A tyrosine at the end of a helix, just ahead of a short loop, was the landmark of this site on a DUF6933 domain-containing protein from Flavobacteriaceae. The binder was a 118-residue nanobody, numbered here sequentially rather than by an antibody scheme.

Target sequence: MTEIFTTKKLEKIIKKKIDSQTIELENIFGKWNASVLFIAKKKYLIFVNAKTFYSVIIPQFSTKDLDKISELFLENFHAQLNFEKISLDFDLLKQNIGELRFRQTDNDKKVTGIINYYISKIDYLKYDYEIFNSMVIREMTKKLNITPFKQLNWKLPNEVMSEIIKTTSV

Starting nanobody: EVQLQASGGGLVQPGGSLRLSCAASGISISKTGMSWYRQAPGKQREVVATIGYRGREIYQDSVEGRFTISRDMAKNTVYLQMNSLKPEDTAVYFCNAEDADGEDDDYWGQGTQVTVSS

Folding the sequences together gives this model.
């Protein structure tokens, strides 16, 4: 099980998926925060890991995708890791992520601030691109994941994510 | 009705070259993003090259410097020039048109086989 805390924007879209029951989860990645963003009039979901600030974008989301959202997250997370040369076995990733549980916001201003910064950066970057296929989305997401943050001691989100994966996948 | 006709595949030796063509009808490539995808046996389809309607080119890392995507607006045709071909480039290649206005599904052409083998 992986807890995904939603912004108010995303909560409005997936309201029926929101689960109010709290469960303590043990996995190497911990919790995520998620929001919606728009690229070329299409909805995308952005997920940001609370430990690492690592981001994952699910392209072209609609409410009919709700039943397969855990599968979509897992596939896009694994694809993003591979694109960024971070090696992790897919079955091991699937085991650690499990099923997603969407929650109302946890009011984590640190992570929601990062999400808002990332959305603003995407809004700027999208003027450099005309097509938003999976390759372009992976590249734009990488630009987020190589952004240094003071909160990470000036490390990059993909570096911190790689460290977590290496130190726990022995 | 939108139709994309891909052609130009074949068998080549490693280090050889091929040029793929994708003739479009029912849409104008001047207003549409165009991409080349490939699918090797047992693998997922992957994008290898993209050209935006304003002409920006984006390439997968594994083909950058070897493949070139281009357009002929008069013929409404997109090309993929593939140089320095390697066995790992063996796949069925598909052209794809993406709606720039963010409407529904992409359009896909039939594939053309590229085989790189000694």
């Amino acid at each position: 099980m992986t807890e995904i805390f939603t912004t108010k924007k995303l909560e409005k879209i997936i309201k029926k998926k929101i689960d109010s029951q709290t469960i303590e989860l043990e996995n190497i990645f911990g919790k995520w925060n998620a929001s919606v963003l728009f690229i070329a009039k299409k909805k995308y979901l952005i997920f940001v890991n609370a430990k690492t600030f690592y981001s994952v974008i699910i392209p072209q989301f609609s409410t009919k995708d709700l039943d397969k959202i855990s599968e979509l997250f897992l596939e896009n997370f694994h694809a993003q890791l591979n694109f960024e040369k971070i090696s992790l076995d897919f079955d091991l990733l699937k085991q650690n992520i499990g099923e997603l549980r969407f929650r109302q916001t946890d009011n984590d201003k640190k992570v929601t601030g990062i999400i808002n910064y990332y959305i603003s950066k995407i809004d700027y970057l999208k003027y450099d691109y005309e097509i938003f296929n999976s390759m372009v989305i992976r590249e734009m997401t990488k630009k987020l994941n190589i952004t240094p943050f003071k909160q990470l001691n000036w490390k990059l989100p993909n570096e911190v994510m790689s460290e977590i994966i290496k130190t726990t996948s022995v | 009705e939108v139709q994309l006709q891909a052609s130009g595949g074949g068998l080549v030796q490693p280090g050889g070259s091929l040029r793929l063509s994708c003739a479009a009808s029912g849409i104008s490539i001047s207003k549409t993003g165009m991409s080349w995808y490939r699918q090797a046996p047992g693998k997922q389809r992957e994008v290898v090259a993209t050209i935006g309607y304003r002409g920006r080119e984006i390439y997968q890392d594994s083909v950058e410097g070897r493949f070139t995507i281009s357009r002929d607006m008069a013929k409404n045709t997109v090309y993929l020039q593939m140089n320095s071909l390697k066995p790992e480039d063996t796949a069925v290649y598909f052209c794809n048109a993406e709606d720039a206005d963010g409407e529904d599904d992409d359009y896909w052409g039939q594939g053309t086989q590229v085989t790189v083998s000694s």

At the start, binder Arg56 and Ile58 in CDR2 lay against that tyrosine, target Tyr129. In the adjoining loop, target Glu130 engaged binder Tyr53 and Arg54, and target Asn133 hydrogen-bonded to binder Ser35 and Thr50. All structures and binding changes described here were computed predictions, not measurements.

## Candidate 1: position 98

When we introduced Glu98→Gln in CDR3, we saw tighter predicted binding. The glutamate had only grazed target Ile131, Phe132 and Asn133, whereas glutamine settled against Ile131, and binder Glu103 gained packing against target Lys41. A neutral amide probably suited this partly hydrophobic loop better than a charge. The candidate became the parent sequence, the basis for further substitutions.

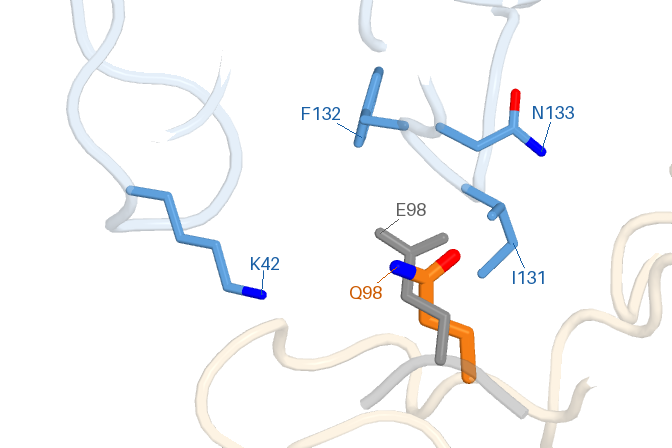
Glu98→Gln, with the old side chain in gray, the new one in orange, and target Lys42, Ile131, Phe132 and Asn133 in blue. Only one of the repeated predictions is pictured each time, with dashes for its possible hydrogen bonds; the discussion ignores those that don't recur across predictions.

## Candidate 2: positions 50 and 103

The Thr50→Val/Glu103→Arg variant was predicted to bind the target far worse. No reliable pose emerged, so any explanation rested on the old contacts. Valine lacked the hydroxyl with which CDR2 Thr50 had bonded to target Asn133, and arginine reversed the CDR3 charge that had paired with target Lys41. Either could have been responsible, and neither was kept.

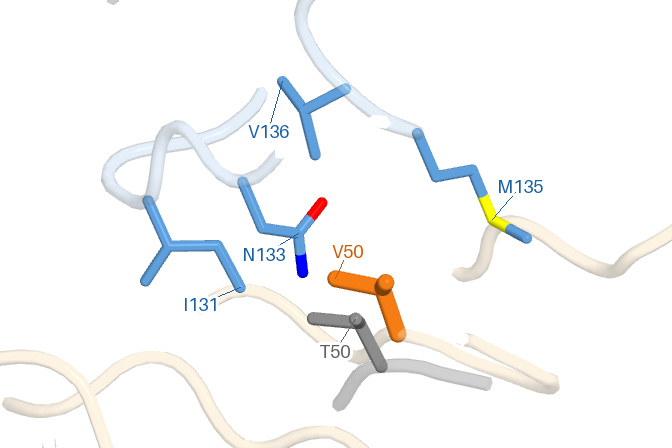
Thr50→Val with target Ile131, Asn133, Met135 and Val136.

## Candidate 3: positions 33 and 102

Owing to Gly33→Leu/Gly102→Glu, the modelled complex weakened sharply. Gly33 in CDR1 had brushed target Ile131, and Gly102 in CDR3 had brushed target Ala40 and Lys42. The variant could not be placed with confidence, perhaps because one or both positions needed glycine's small size or flexibility. The parent sequence stood.

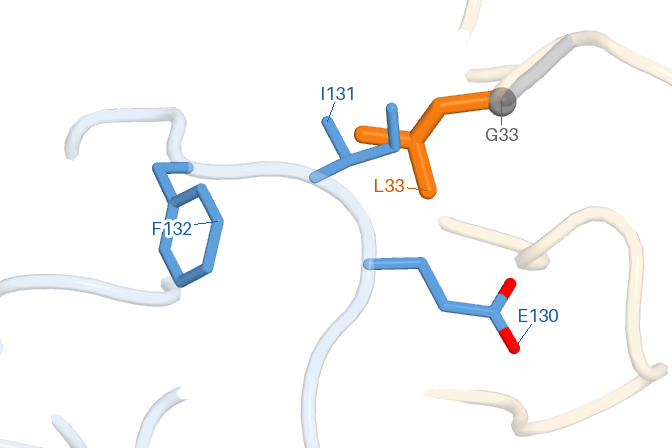
Gly33→Leu laid onto the parent's pose, with target Glu130, Ile131 and Phe132.

## Candidate 4: CDR2 and CDR3 together

Introducing Tyr53→Arg/Ile58→Leu/Asp104→Tyr/Asp105→Ala gave tighter computed binding. In CDR2, Arg53 preserved the packing and backbone hydrogen bond with target Glu130 and added a salt bridge. Leu58 still met target Tyr129 and Met135 but also reached Val136 and Glu139.

In CDR3, Asp104 had scarcely reached target Lys42, while Tyr104 rested on target Ala40 and Phe132. Position 105 had no stable contact in either form. Binder Gln98 gained a hydrogen bond to the backbone of target Phe132, and binder Glu103 lost its packing against target Lys41. Wider hydrophobic coverage and the new charge pair plausibly helped, but no substitution could be credited alone. All four were carried forward.

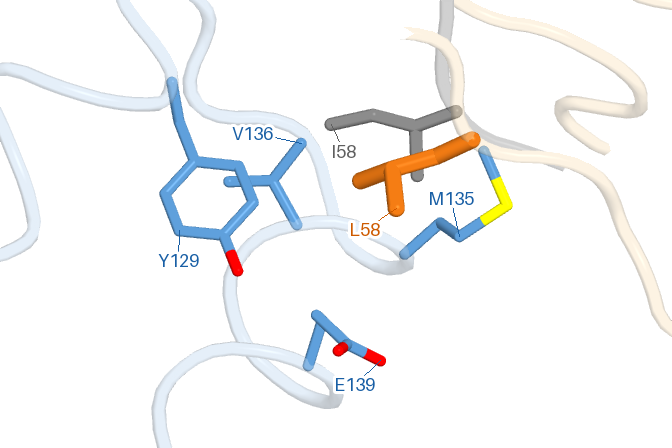
Ile58→Leu with target Tyr129, Met135, Val136 and Glu139.

## Candidate 5: position 103

The Glu103→Asp variant was predicted to bind better. In the parent, this CDR3 glutamate no longer held a stable contact, whereas aspartate packed against target Lys41 and formed a salt bridge. The shorter side chain may simply have fitted this edge of the site more easily, so the gain was not necessarily due to the charge pair. Asp103 entered the parent sequence.

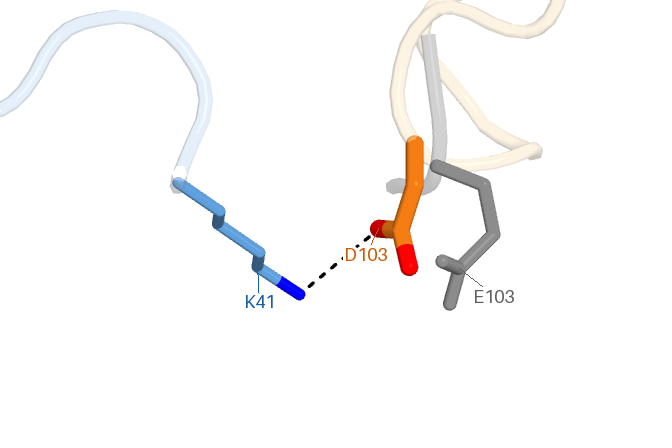
Glu103→Asp with target Lys41.

## Candidate 6: positions 29 and 52

With Ile29→Val/Gly52→Ala, the modelled complex strengthened. Position 29 in CDR1 made no lasting contact before or after. In CDR2, Gly52 had only skimmed target Tyr129 and Ile131, and alanine now pressed against Tyr129. Binder Arg53 gained a backbone-to-backbone hydrogen bond with that tyrosine, although binder Arg54 lost its packing and salt bridge with target Glu130. The added methyl may have filled a small gap, but its effect was not isolated. Both substitutions were kept.

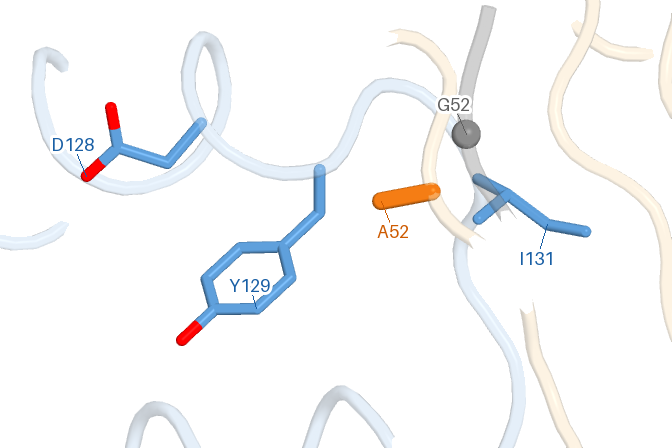
Gly52→Ala with target Asp128, Tyr129 and Ile131.

## Candidate 7: position 96

When we introduced Asn96→Trp, predicted binding loosened. This CDR3 asparagine had hardly met target Ile131, while tryptophan lay against both Ile131 and Asn133. Binder Arg54 regained its salt bridge, but packing was lost between binder Val47 and target Asn133, and between binder Tyr104 and target Glu130. The bulky ring seemed to make its contacts at its neighbours' expense, and it was dropped.

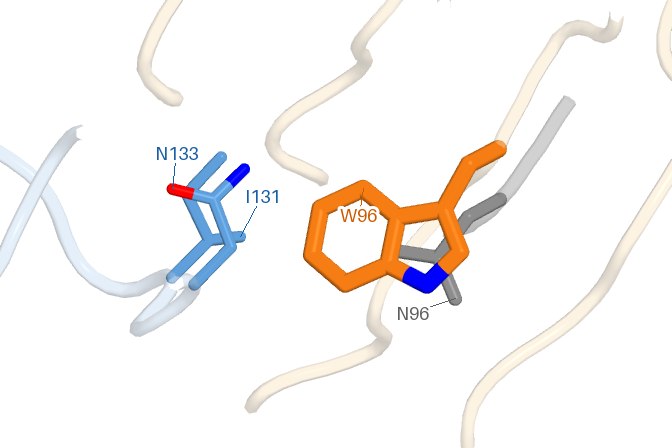
Asn96→Trp with target Ile131 and Asn133.

## Candidate 8: position 56

The Arg56→Lys variant was predicted to bind about as well as the parent. Lysine maintained this CDR2 position's packing against target Tyr129 but lost the hydrogen bond to it, apparently at little cost. Both side chains put a positive charge near target Lys143. The parent sequence retained arginine.

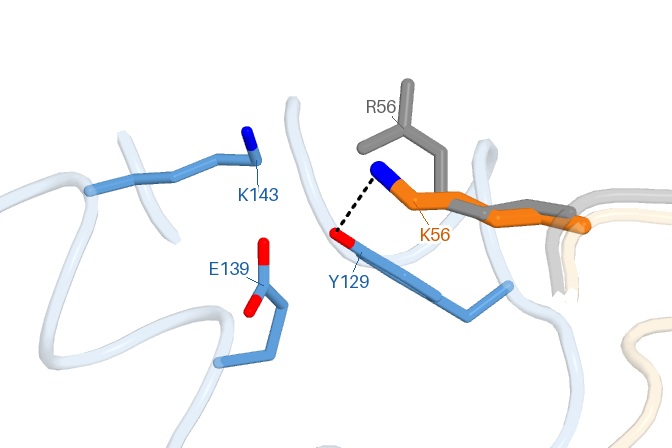
Arg56→Lys with target Tyr129, Glu139 and Lys143.

## Candidate 9: position 53

After Arg53→Gln, the modelled complex held about as firmly as before. Glutamine gave up the salt bridge to target Glu130 but kept the packing there and the backbone bond with target Tyr129. Elsewhere, binder Arg54 and Tyr104 gained contacts while Thr50 and Leu58 lost some. The charge at this CDR2 position therefore looked dispensable, though the parent sequence was left unchanged.

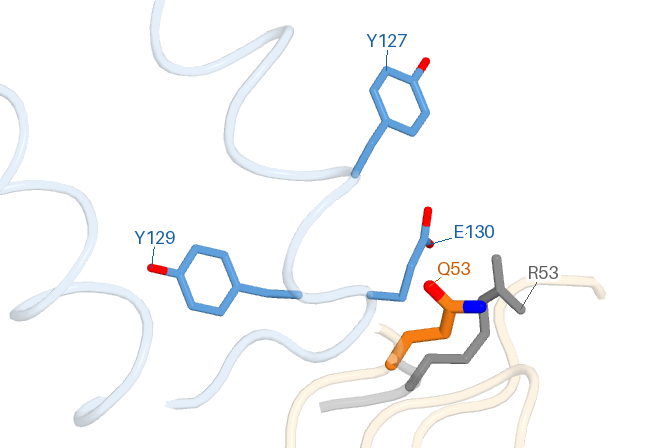
Arg53→Gln with target Tyr127, Tyr129 and Glu130.

## Candidate 10: position 58

Introducing Leu58→Tyr gave far looser predicted binding. Tyrosine still touched target Tyr129, Met135 and Val136, but no longer Glu139. Target Tyr129 also lost its packing with binder Ala52 and Arg56 and its backbone bond with binder Arg53, suggesting that the larger ring disturbed the seating of CDR2. New salt bridges from binder Arg54 and Asp106 to target Glu130 and Lys42, respectively, did not compensate. Leucine stayed.

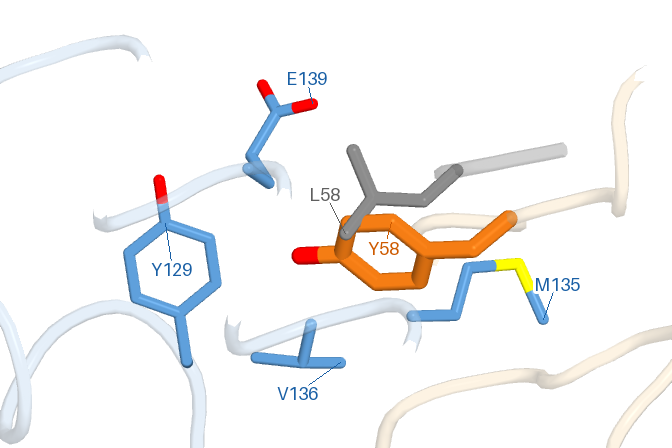
Leu58→Tyr with target Tyr129, Met135, Val136 and Glu139.

## Candidate 11: position 56

The Arg56→Glu variant was computed to bind better. Like arginine, glutamate packed against and hydrogen-bonded to target Tyr129, but it replaced the like-charge pairing at target Lys143 with a salt bridge. Since lysine had changed little, charge reversal was the likely benefit, despite nearby target Glu139.

In CDR1, binder Thr32 gained a hydrogen bond to the backbone of target Glu130, and Gly33 formed backbone bonds with target Tyr129 and Glu130. Binder Val47 and Thr50 lost some packing, and Arg53 lost its salt bridge. Glu56 joined the parent sequence.

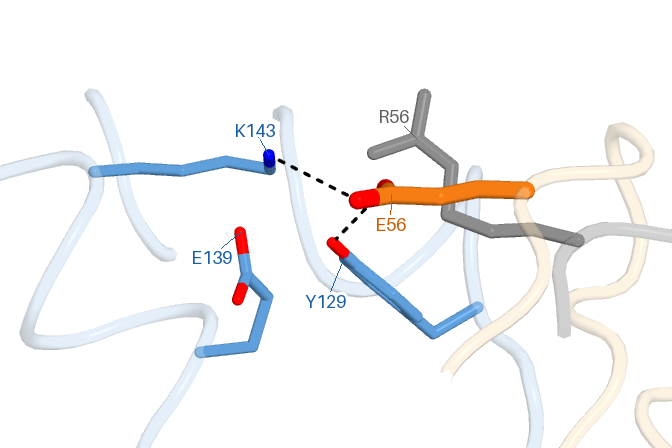
Arg56→Glu with target Tyr129, Glu139 and Lys143.

## Candidate 12: position 33

Owing to Gly33→Leu alone, the modelled complex weakened greatly. Glycine had been close enough to bond with the backbone of target Tyr129 and Glu130, and leucine yielded no trustworthy pose. There was probably no room for its side chain, which could also have explained candidate 3. Glycine was retained.

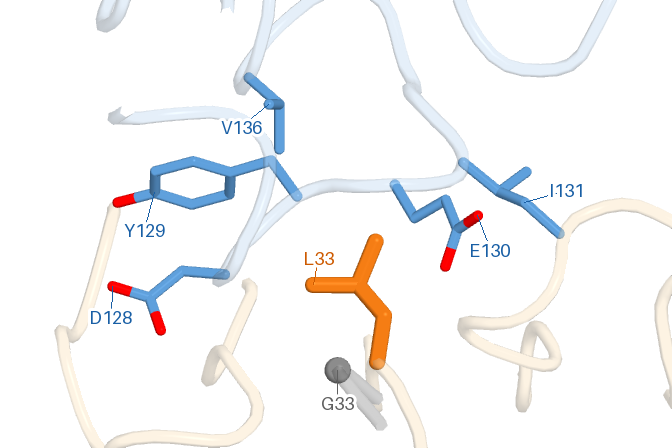
Gly33→Leu with target Asp128, Tyr129, Glu130, Ile131 and Val136.

## Candidate 13: position 103

When we introduced Asp103→Gly, predicted binding held roughly steady. The packing and salt bridge with target Lys41 gave way to glancing contact with target Ala40 and Lys41. The bridge thus appeared optional, and candidate 5 may have benefited mainly from removing glutamate, though the contacts did not settle this. Aspartate remained in the parent sequence.

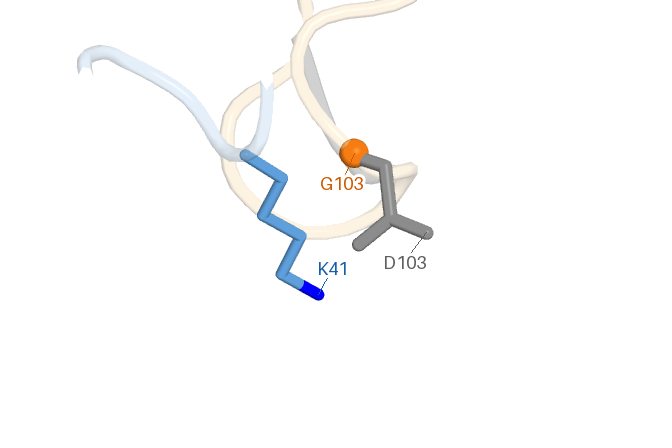
Asp103→Gly with target Lys41.

## Candidate 14: position 33

The Gly33→Tyr variant was predicted to bind far worse. Where glycine had paired with the backbone of target Tyr129 and Glu130, tyrosine left the binder without a dependable placement. An aromatic side chain had now fared like an aliphatic one, pointing to a need for space or for glycine's backbone freedom. The substitution was discarded.

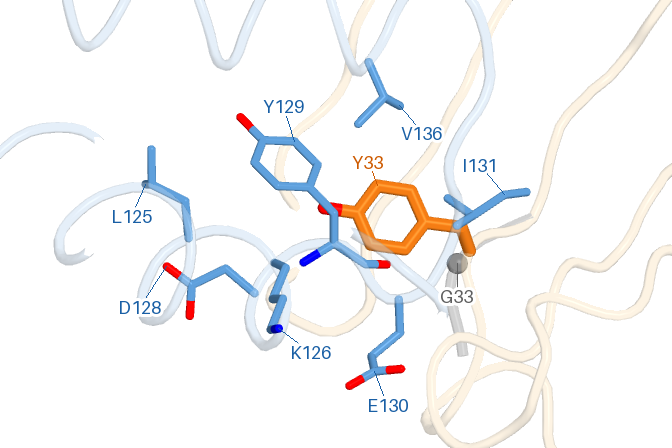
Gly33→Tyr laid onto the parent's pose, with target residues including Asp128, Tyr129, Glu130 and Ile131.

## Candidate 15: position 51

With Ile51→Phe in CDR2, the modelled complex weakened. Isoleucine had lightly touched target Ile131, and phenylalanine made similarly faint contact with target Glu130, Ile131 and Val136. Binder Thr50 and Arg53 gained packing, but Thr32 and Gly33 lost their hydrogen bonds to the target backbone. The ring probably acted indirectly by shifting CDR1, and it was not kept.

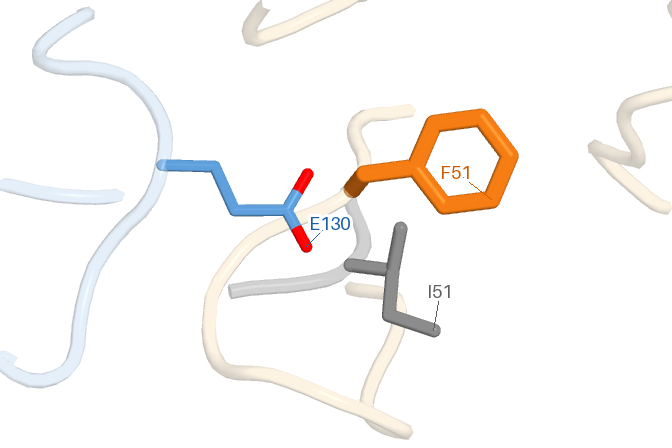
Ile51→Phe with target Glu130.

## The design and its site

Candidate 11 was the best overall, with a confidently modelled interface and far better predicted binding than the start. It carried Ile29→Val/Gly52→Ala/Tyr53→Arg/Arg56→Glu/Ile58→Leu/Glu98→Gln/Glu103→Asp/Asp104→Tyr/Asp105→Ala.

Its sequence: EVQLQASGGGLVQPGGSLRLSCAASGISVSKTGMSWYRQAPGKQREVVATIARRGEELYQDSVEGRFTISRDMAKNTVYLQMNSLKPEDTAVYFCNAQDADGDYADYWGQGTQVTVSS

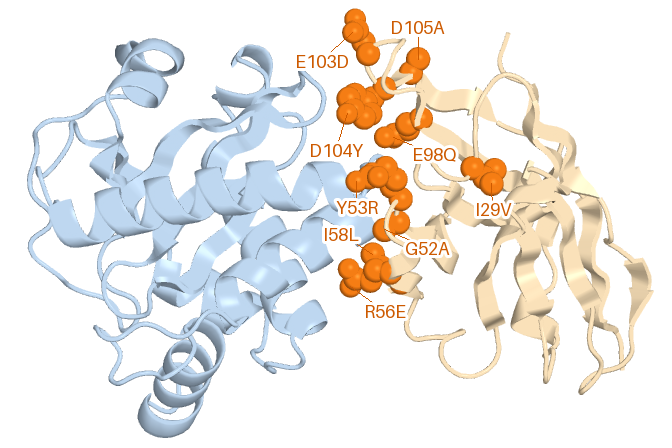
The whole final complex, with the target in pale blue, the binder in pale orange, and side chains that differ from the start as orange spheres.

The predictions favored a binder that fitted closely around target Tyr129 and bonded to the backbone on either side of it. That meant glycine at binder position 33, an acidic residue at 56 facing target Lys143, and neutral glutamine at 98 against target Ile131 and Phe132. The favored design also had a small Ala52, an aliphatic Leu58 on the target helix bearing Met135, and an aromatic Tyr104 on target Phe132, though each arrived with other substitutions. Binder Ser35 and Thr50 kept their hydrogen bonds to target Asn133, while the salt bridges from binder positions 53 and 103 appeared expendable.

The predictions disfavored large side chains at binder position 33 and aromatic replacements at 51, 58 and 96. Even where those rings brought new contacts, established ones were lost and predicted binding fell.